The target is a bacterial protein containing a TonB C-terminal domain: MNNFILFAGLLFAFLPSCDIANAQDAQSGSLSIFCTAPAVYGKGREESEIAERVNLKTQYFANCYGRNITSGEAREFKVRFRFVIKPAGNVDSVTIVFDGTKNAGFLECMKGIFLQMQFVKIPLNQGDCAVEQSVIFRVL

The starting design is an 88-residue minibinder: MDLREIVEPILRDIKEGETYSFELDGYTYSLKLHPGGLFSLEAKDNDSESDKELKVYFNPSNNYRNDDERVRVIVSIFDYLVDELESE

Co-folded model of the target and the binder:
């Protein structure tokens, strides 16, 4: 569990800790998260570079899932986002292109992750790069 | 031989930067390990006239720590790719 330090500091007295598995892990079981090859529109950025940076966030995607997807909702779905990477490497906007979940809290959680991504800086004259990225959630 | 029996030894011996390809039941599968623990997985229908090929990326590093779990997930993703190819 990669976040136990914070939990130990805040939750020392209050919770019978699900210390081996967070409620998220126990609820999800064998959650599988993977991403399609991103569709890349613009100069200066390659599919594999973008895929690498997006896929570094898999744990954050899992956290969005565990905090927002409840029983009675579809547990397997695809969502697709469009985001714009500025030459400086920051993400300027994120919109939902396809919503397979209908869970607003989950989608807002996911948008926040994309908005905080940082990519490699490229020359300003290369312009913006738009990306369409699907993320797939399945249960093993 | 099934998909798991093929994938398991590949994952045991996989080296960063190398592409491992194999055929099974009319499909060509490819697996590559990229820097940072990232996998790319591809599947192609060998009999399709469209030459359709599907590709996904998967990073197990924080969620799948043992070899058995990694094998199961990668096989599951390949099964997903074949299902998508067949739905066309």
């Amino acid at each position: 569990m990669n976040n136990f330090i914070l939990f130990a500091g805040l939750l020392f007295a209050f919770l019978p800790s699900c210390d081996i598995a967070n409620a998220q892990d126990a609820q999800s079981g064998s959650l599988s998260i993977f991403c399609t090859a991103p569709a890349v529109y613009g100069k200066g950025r390659e599919e594999s570079e973008i895929a690498e940076r997006v896929n570094l966030k898999t744990q954050y995607f899992a956290n969005c899932y565990g905090r927002n997807i409840t029983s009675g909702e579809a547990r397997e779905f695809k969502v697709r986002f469009r985001f714009v990477i500025k030459p400086a490497g920051n993400v300027d906007s994120v919109t939902i292109v396809f919503d397979g979940t209908k869970n607003a809290g989950f989608l807002e959680c996911m948008k926040g992750i994309f908005l905080q991504m940082q990519f490699v800086k490229i020359p300003l004259n290369q312009g913006d790069c738009a990306v369409e990225q699907s993320v797939i959630f399945r249960v093993l | 031989m099934d998909l798991r029996e093929i994938v398991e030894p590949i994952l045991r011996d996989i080296k960063e930067g190398e592409t491992y390809s194999f055929e099974l039941d009319g499909y060509t599968y490819s697996l590559k390990l990229h820097p940072g623990g990232l996998f790319s997985l591809e599947a192609k229908d060998n009999d399709s006239e469209s030459d359709k090929e599907l590709k996904v990326y998967f990073n197990p590093s924080n969620n799948y720590r043992n070899d058995d779990e990694r094998v199961r997930v990668i096989v599951s993703i390949f099964d997903y790719l074949v299902d998508e190819l067949e739905s066309e």

The site combines a target strand, running through Phe34 and Cys35, with neighbouring strand residues Ile136, Arg138 and Leu140 and a helix bearing Glu47, Asn55 and Gln59. The binder lays its fourth strand alongside, making backbone hydrogen bonds from its Lys55 and Tyr57 to target Ala37 and Cys35. Its second helix rests against target Phe34, Arg138 and Leu140. All structures and changes in binding here are computed, not measured. Each mutant is built on and compared with the working design, the best so far.

What does p.Val56Met + p.Phe58Tyr + p.Asn62Met + p.Ile77Leu do to complex formation? It is predicted to be strongly disfavoured. In the binder's fourth strand, Val56 touches target Phe34, Cys35 and Thr36, whereas methionine keeps only Phe34, and neighbouring binder Tyr57 loses some packing. Binder Tyr58 and Leu77 still meet Phe34, and loop residue Met62 gains target Thr58 and Gln59. A poorer strand fit may outweigh that gain, but no single edit can be blamed.

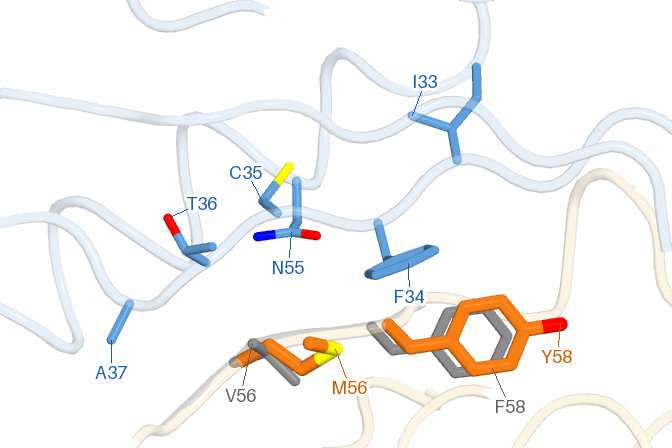
Binder edits p.Val56Met + p.Phe58Tyr near target Phe34, Cys35 and Thr36, with old side chains gray, new ones orange and target residues blue. Throughout, dashed lines are the polar contacts of just the one model drawn; only those that persist from model to model count as bonds in the text.

After p.Ile77Arg, does binding go down? Yes, predicted binding falls sharply. Ile77, on the binder's second helix, lies against target Phe34. Arginine keeps that contact and adds a hydrogen bond to the backbone of target Ile33, but binder Phe58 loses Phe34 and binder Tyr64 loses its bond to target Leu31. A long, charged side chain probably disrupts this hydrophobic cluster.

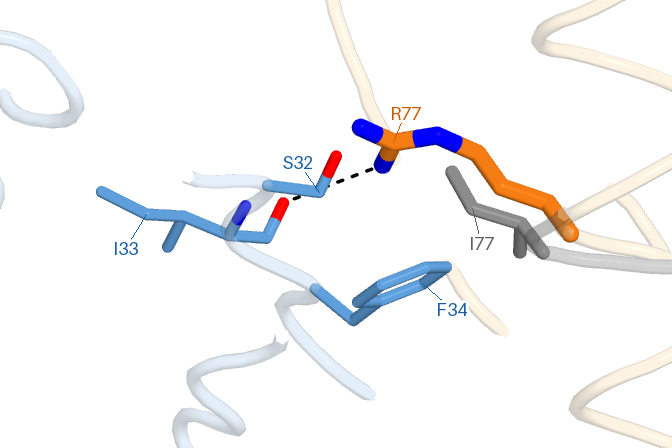
Binder edit p.Ile77Arg beside target Ser32, Ile33 and Phe34.

Consider p.Val56Trp + p.Val73Ile + p.Ser76Ile + p.Tyr80Leu: does binding drop? Yes, it is predicted to drop. Binder Trp56 reaches target Ile136 but gives up Cys35. On the binder's helix, Ile76 takes over target Leu140 from position 73 while losing the hydrogen bond to target Arg138. Binder Leu80 keeps Arg138 but not the tyrosine's contacts with target Phe34 and Ile136, so the missing ring is one plausible cost.

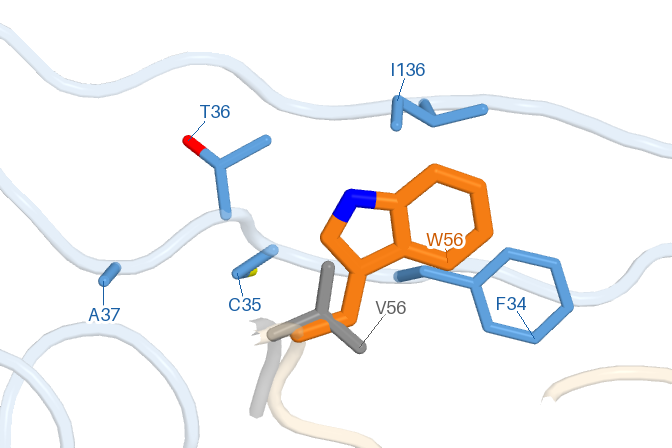
Binder edit p.Val56Trp near target Phe34, Thr36 and Ile136.

How does p.Ser76Asp + p.Ile77Val look for binding? Very poor, with a large predicted loss. The contacts hardly explain it: binder Asp76 gains a salt bridge to target Arg138 and a hydrogen bond to target Ser32, and binder Val77 still touches target Phe34. Valine is one carbon smaller than isoleucine and may fill the space less well, though this pair alone cannot separate the edits.

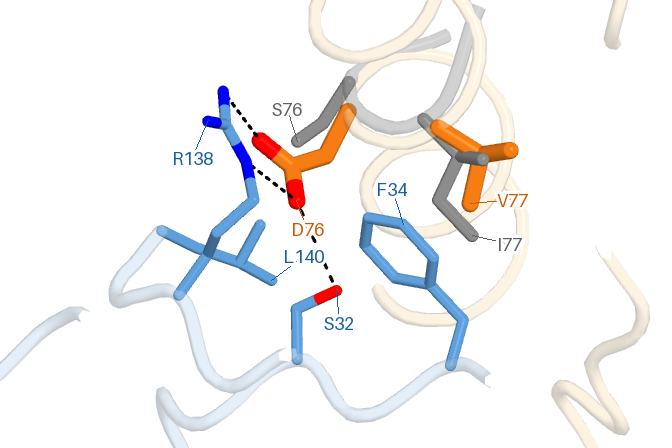
Binder edits p.Ser76Asp + p.Ile77Val with target Ser32, Phe34, Arg138 and Leu140.

Does p.Phe58Ile make this a weaker binder? Yes, it is predicted to be weaker. Phe58, in the binder's fourth strand, rests against target Phe34, while isoleucine loses that contact and only grazes target Asn55. Binder Val56 also slips off target Cys35. Hydrophobicity alone seems insufficient here, and the ring's reach and shape probably help.

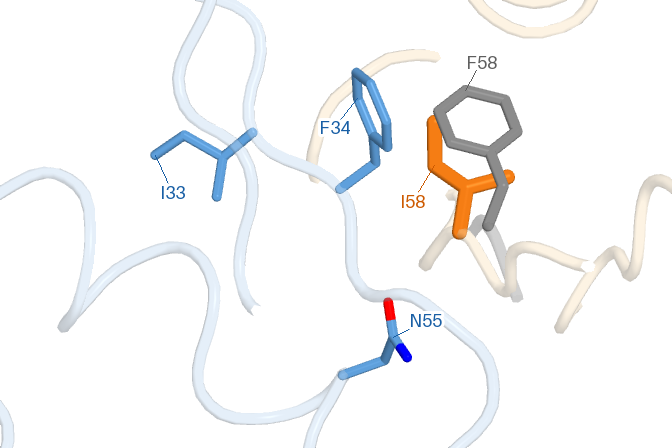
Binder edit p.Phe58Ile near target Ile33, Phe34 and Asn55.

What effect does p.Val56Ala + p.Phe58Leu + p.Asn59Arg + p.Asn62Val have on complex formation? It is predicted to be about unchanged, so the starting design stays. Binder Ala56 keeps only target Phe34, Leu58 merely brushes it, and Val62 has no stable partner. In the binder's loop, Arg59 retains target Asn55 and adds Leu56, which may offset the thinner strand packing.

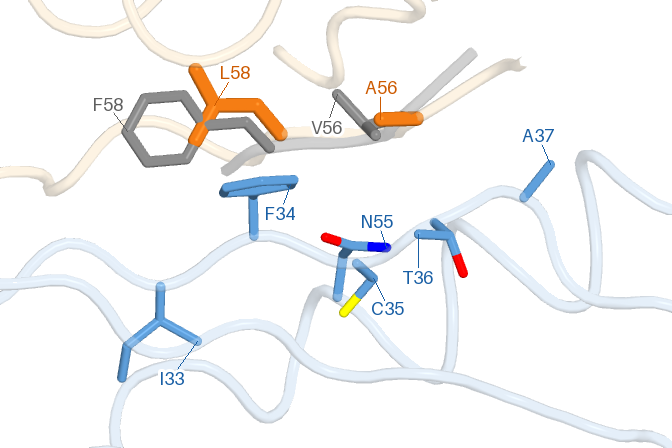
Binder edits p.Val56Ala + p.Phe58Leu alongside target Ile33 to Ala37 and Asn55.

With p.Ser21Val, does binding go down? Yes, it goes down in the prediction. Neither side chain at this position in the binder's first strand makes lasting contact with the target, yet the binder shifts. Its Asp83 gains a salt bridge to target Arg138, while its Phe58 and Tyr80 lose target Phe34 and Arg138, respectively. The effect appears indirect, and the contacts do not reveal what causes the shift.

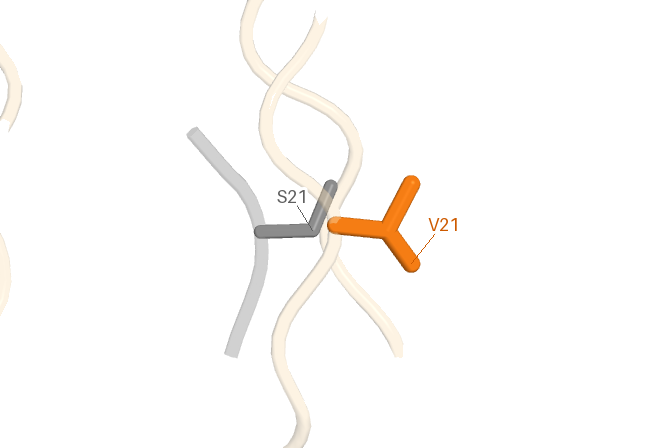
Binder edit p.Ser21Val, with no target residue close enough to draw.

Take p.Ser76Asp by itself: does binding drop? No, predicted binding climbs, and this becomes the working design. Binder Ser76 bonds to target Arg138 through its backbone, whereas aspartate forms a salt bridge with that arginine and also leans on target Leu140. Pairing opposite charges likely explains the gain. Since the same edit fares so badly alongside p.Ile77Val, the valine now looks responsible for that earlier loss.

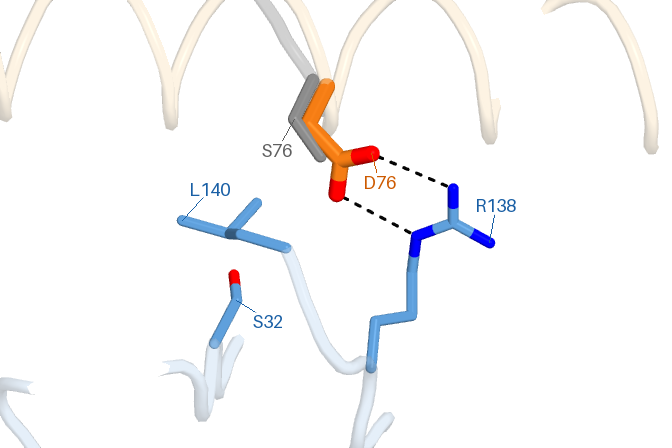
Binder edit p.Ser76Asp beside target Ser32, Arg138 and Leu140.

How does binding look with p.Lys55Arg + p.Arg65Phe? Promising: it is predicted to improve, and both edits carry forward. Binder Arg55 preserves lysine's backbone bond to target Ala37 and salt bridge to target Glu47. Binder loop position 65 has no steady contact before or after, but nearby Asn62 and Asn63 pick up contacts with target Leu56, Thr58 and Gln59. The loop may settle better against the target helix, though neither edit can claim the credit alone.

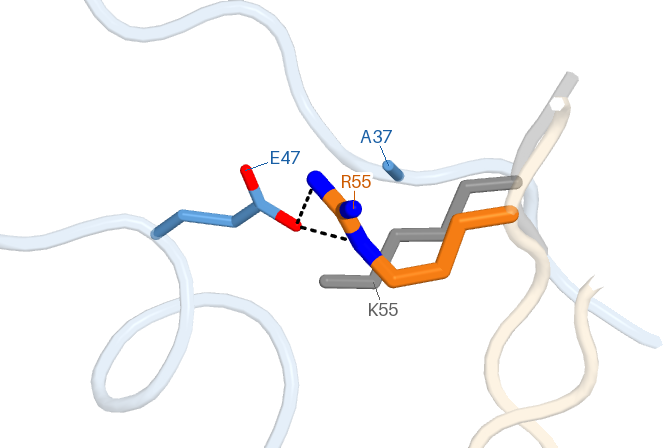
Binder edit p.Lys55Arg with target Ala37 and Glu47.

Does p.Gly37Ile + p.Val56Ala + p.Glu69Phe + p.Val73Ala weaken the binder? No, it is predicted to bind more strongly, and all four edits join the working design. On the binder's second helix, Glu69 only skims target Gly29, but phenylalanine lies across target Ser30, Leu31, Ser32 and Leu140. Binder Ala56 and Ala73 touch lightly, Ile37 makes no steady contact, and the pose shifts. The new aromatic packing is a likely contributor, perhaps given room by the smaller Ala73, but its effect is not isolated.

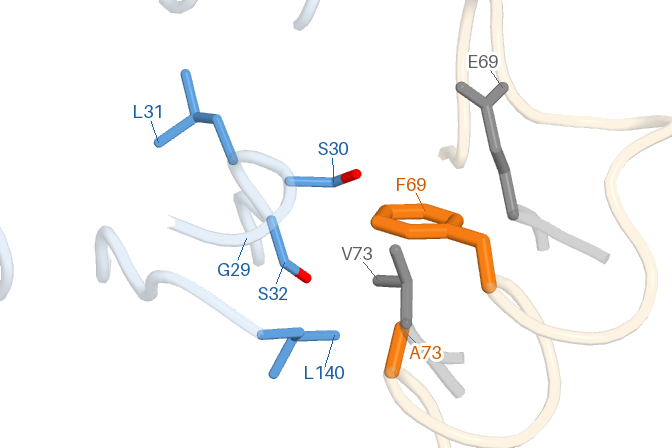
Binder edits p.Glu69Phe + p.Val73Ala near target Gly29 to Ser32 and Leu140.

What happens to complex formation with p.Arg55His + p.Tyr57Met + p.Ser61Glu + p.Asp76Phe? It is predicted to be heavily disfavoured. No reliable bound arrangement emerges, so only the old contacts offer clues. Binder Arg55 and Tyr57 both engage target Glu47, binder Ser61 bonds to target Gln59, and binder Asp76 pairs with target Arg138. Replacing them together probably strips polar anchors from across the interface.

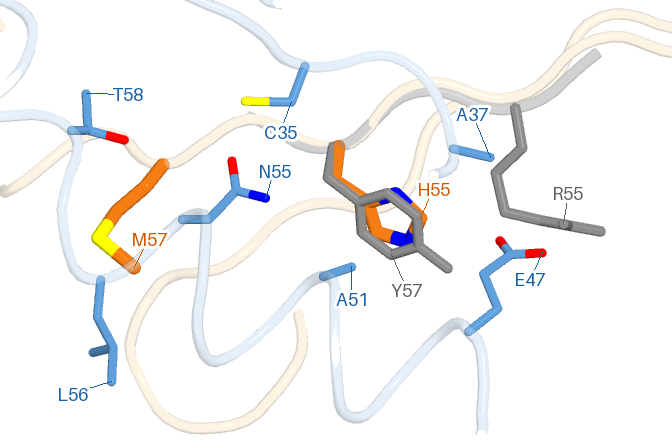
Binder edits p.Tyr57Met + p.Arg55His, laid onto the earlier design's pose, near target Cys35, Ala37, Glu47 and Ala51.

After p.Leu38Phe + p.Ala56Glu + p.Tyr57Gln + p.Asp76Leu, does binding fall? Yes, it is predicted to fall steeply, and again the binder cannot be placed with confidence. Binder Leu76 cannot form the salt bridge to target Arg138, and Gln57 lacks the ring that covers target Ala37 and Ala51. Both unplaced mutants alter binder Tyr57 and Asp76, suggesting these matter, although extra bulk at binder position 38 or charge at 56 could also hurt.

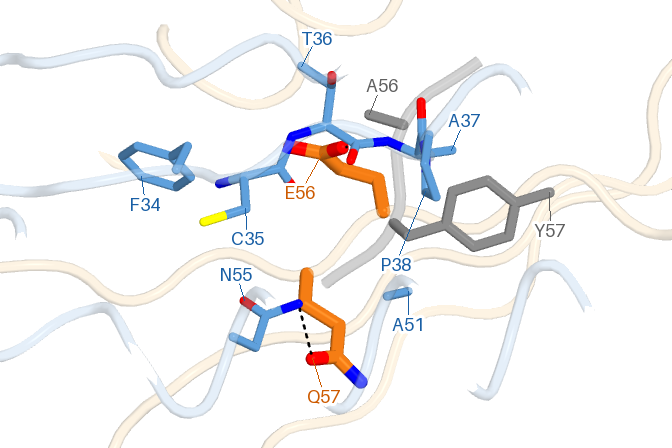
Binder edits p.Tyr57Gln + p.Ala56Glu with target Phe34 to Pro38, Ala51 and Asn55.

Judge p.Ala56Arg + p.Asn62Gln + p.Phe69Tyr + p.Asp76Thr: does binding drop? Yes, the predicted drop is large. Binder Thr76 still touches target Arg138 and Leu140, but without a salt bridge. Binder Tyr69 bonds to the backbone of target Leu31 while giving up packing along Ser30 to Ser32, and binder Gln62 loses the hydrogen bond to target Gln59. Binder Arg56 adds contact with target Phe34 and Thr36. The lost charge pair is a reasonable suspect among several.

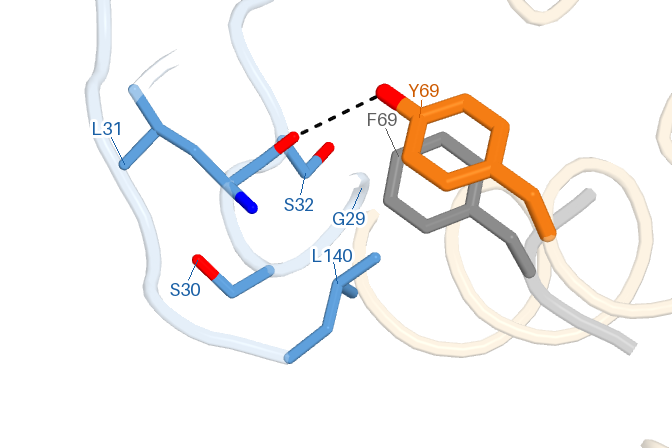
Binder edit p.Phe69Tyr near target Gly29 to Ser32 and Leu140.

How does p.Asn62Gly look for binding? Unremarkable, with predicted binding about level and the working design retained. Asn62 in the binder's loop forms a hydrogen bond with target Gln59, which glycine scarcely reaches. That bond seems to add little, perhaps because water can satisfy the same groups.

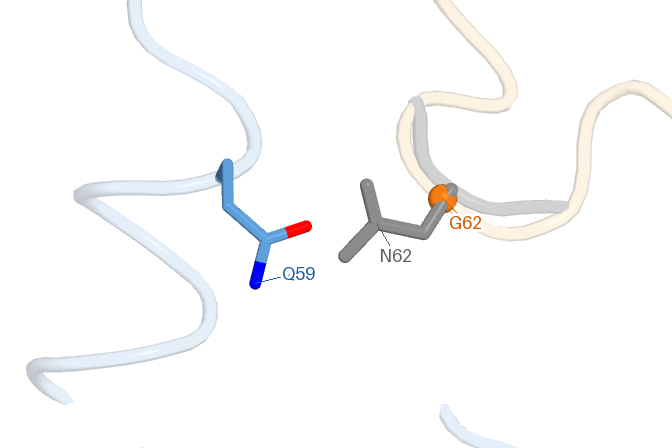
Binder edit p.Asn62Gly beside target Gln59.

Does p.Ser61Glu + p.Asn62Gly make a weaker binder? No, predicted binding is much the same, and neither edit is kept. Binder Ser61 and Asn62 both bond to target Gln59. Afterwards, Glu61 bonds to that residue's backbone and rests against target Thr58 and Gln59, while binder Gly62 disengages and binder Asn59 loses its packing with target Asn55. The loop appears to trade contacts of similar worth.

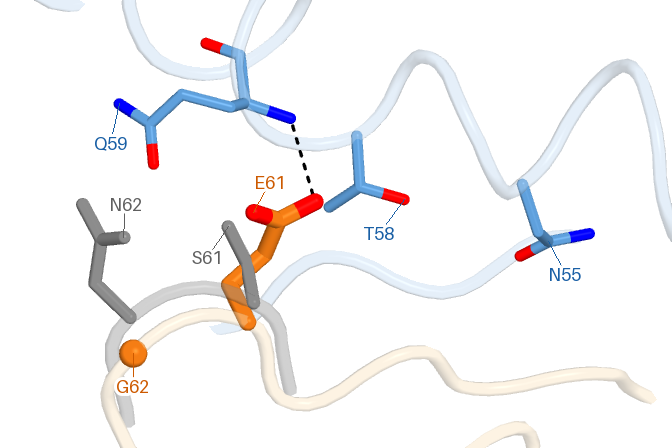
Binder edits p.Ser61Glu + p.Asn62Gly near target Asn55, Thr58 and Gln59.

What does p.Leu38Met + p.Arg72Gln mean for complex formation? It is predicted to be largely unaffected, so the working design stands. In the binder's third strand, Met38 meets target Glu52 and Asn55 just as leucine does. On its second helix, Gln72 keeps arginine's packing against target Leu140 but loses the bond to that residue's backbone. Preserving the packing may be enough at both positions.

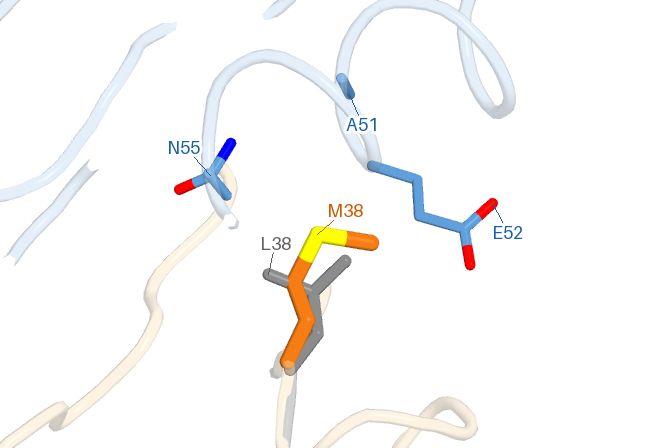
Binder edit p.Leu38Met beside target Ala51, Glu52 and Asn55.

After p.Pro9Ala + p.Asn62Gly, does binding go down? No, it is predicted to stay roughly level, and the edits are left behind. Position 9 in the binder's first helix has no regular target contact as either residue. Binder Gly62 again gives up the bond to target Gln59, and binder Phe69 loses touch with target Leu31, apparently at little cost.

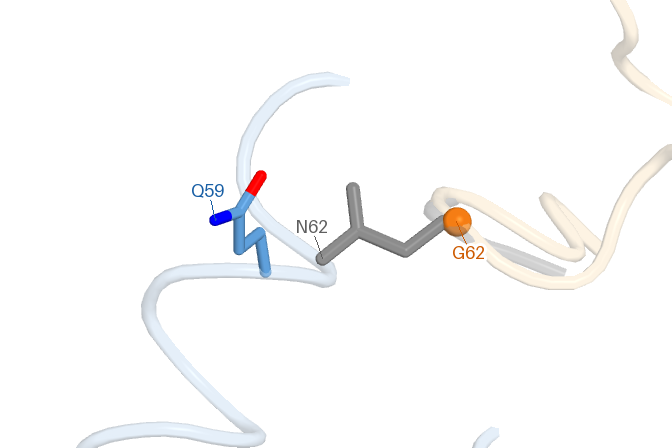
Binder edit p.Asn62Gly with target Gln59.

The best design overall carries p.Gly37Ile + p.Lys55Arg + p.Val56Ala + p.Arg65Phe + p.Glu69Phe + p.Val73Ala + p.Ser76Asp. It is predicted to bind far better than the start, with a confidently modelled interface, and its sequence is: MDLREIVEPILRDIKEGETYSFELDGYTYSLKLHPGILFSLEAKDNDSESDKELRAYFNPSNNYFNDDFRVRAIVDIFDYLVDELESE

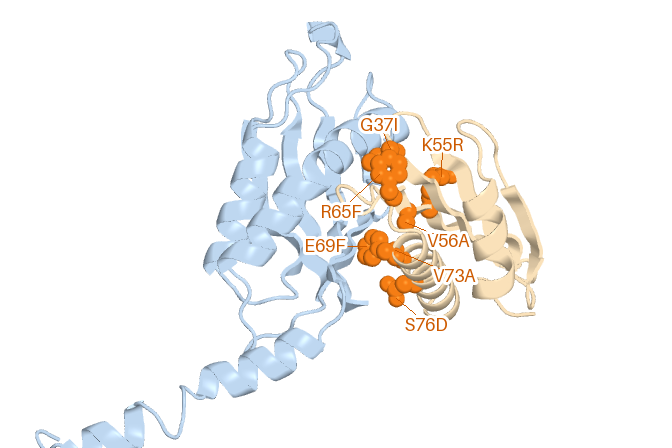
The whole final complex, with the target pale blue, the binder pale orange and side chains that differ from the start as orange spheres.

For this target, the predictions favour a binder that pairs a strand with the backbone of target Cys35 and Ala37 and matches the charges on either side. Binder Arg55 and Tyr57 engage target Glu47, while aspartate at binder position 76 meets target Arg138, the one gain traced to a single edit. Around target Phe34, they favour well-fitted hydrophobic side chains: binder Phe58, Ile77 and, less certainly, Tyr80. Phenylalanine at binder position 69, covering target Ser30 to Ser32 and Leu140, is favoured as part of a set that includes small residues at 56 and 73.

The predictions argue against arginine or valine at binder position 77, isoleucine at 58, and combinations that replace Tyr57 or Asp76. Even an edit away from the interface, such as valine at binder position 21, can be costly. The binder's loop at 61 and 62 is more forgiving, so preserving the salt bridges and the packing around target Phe34 appears to matter more than keeping every peripheral hydrogen bond.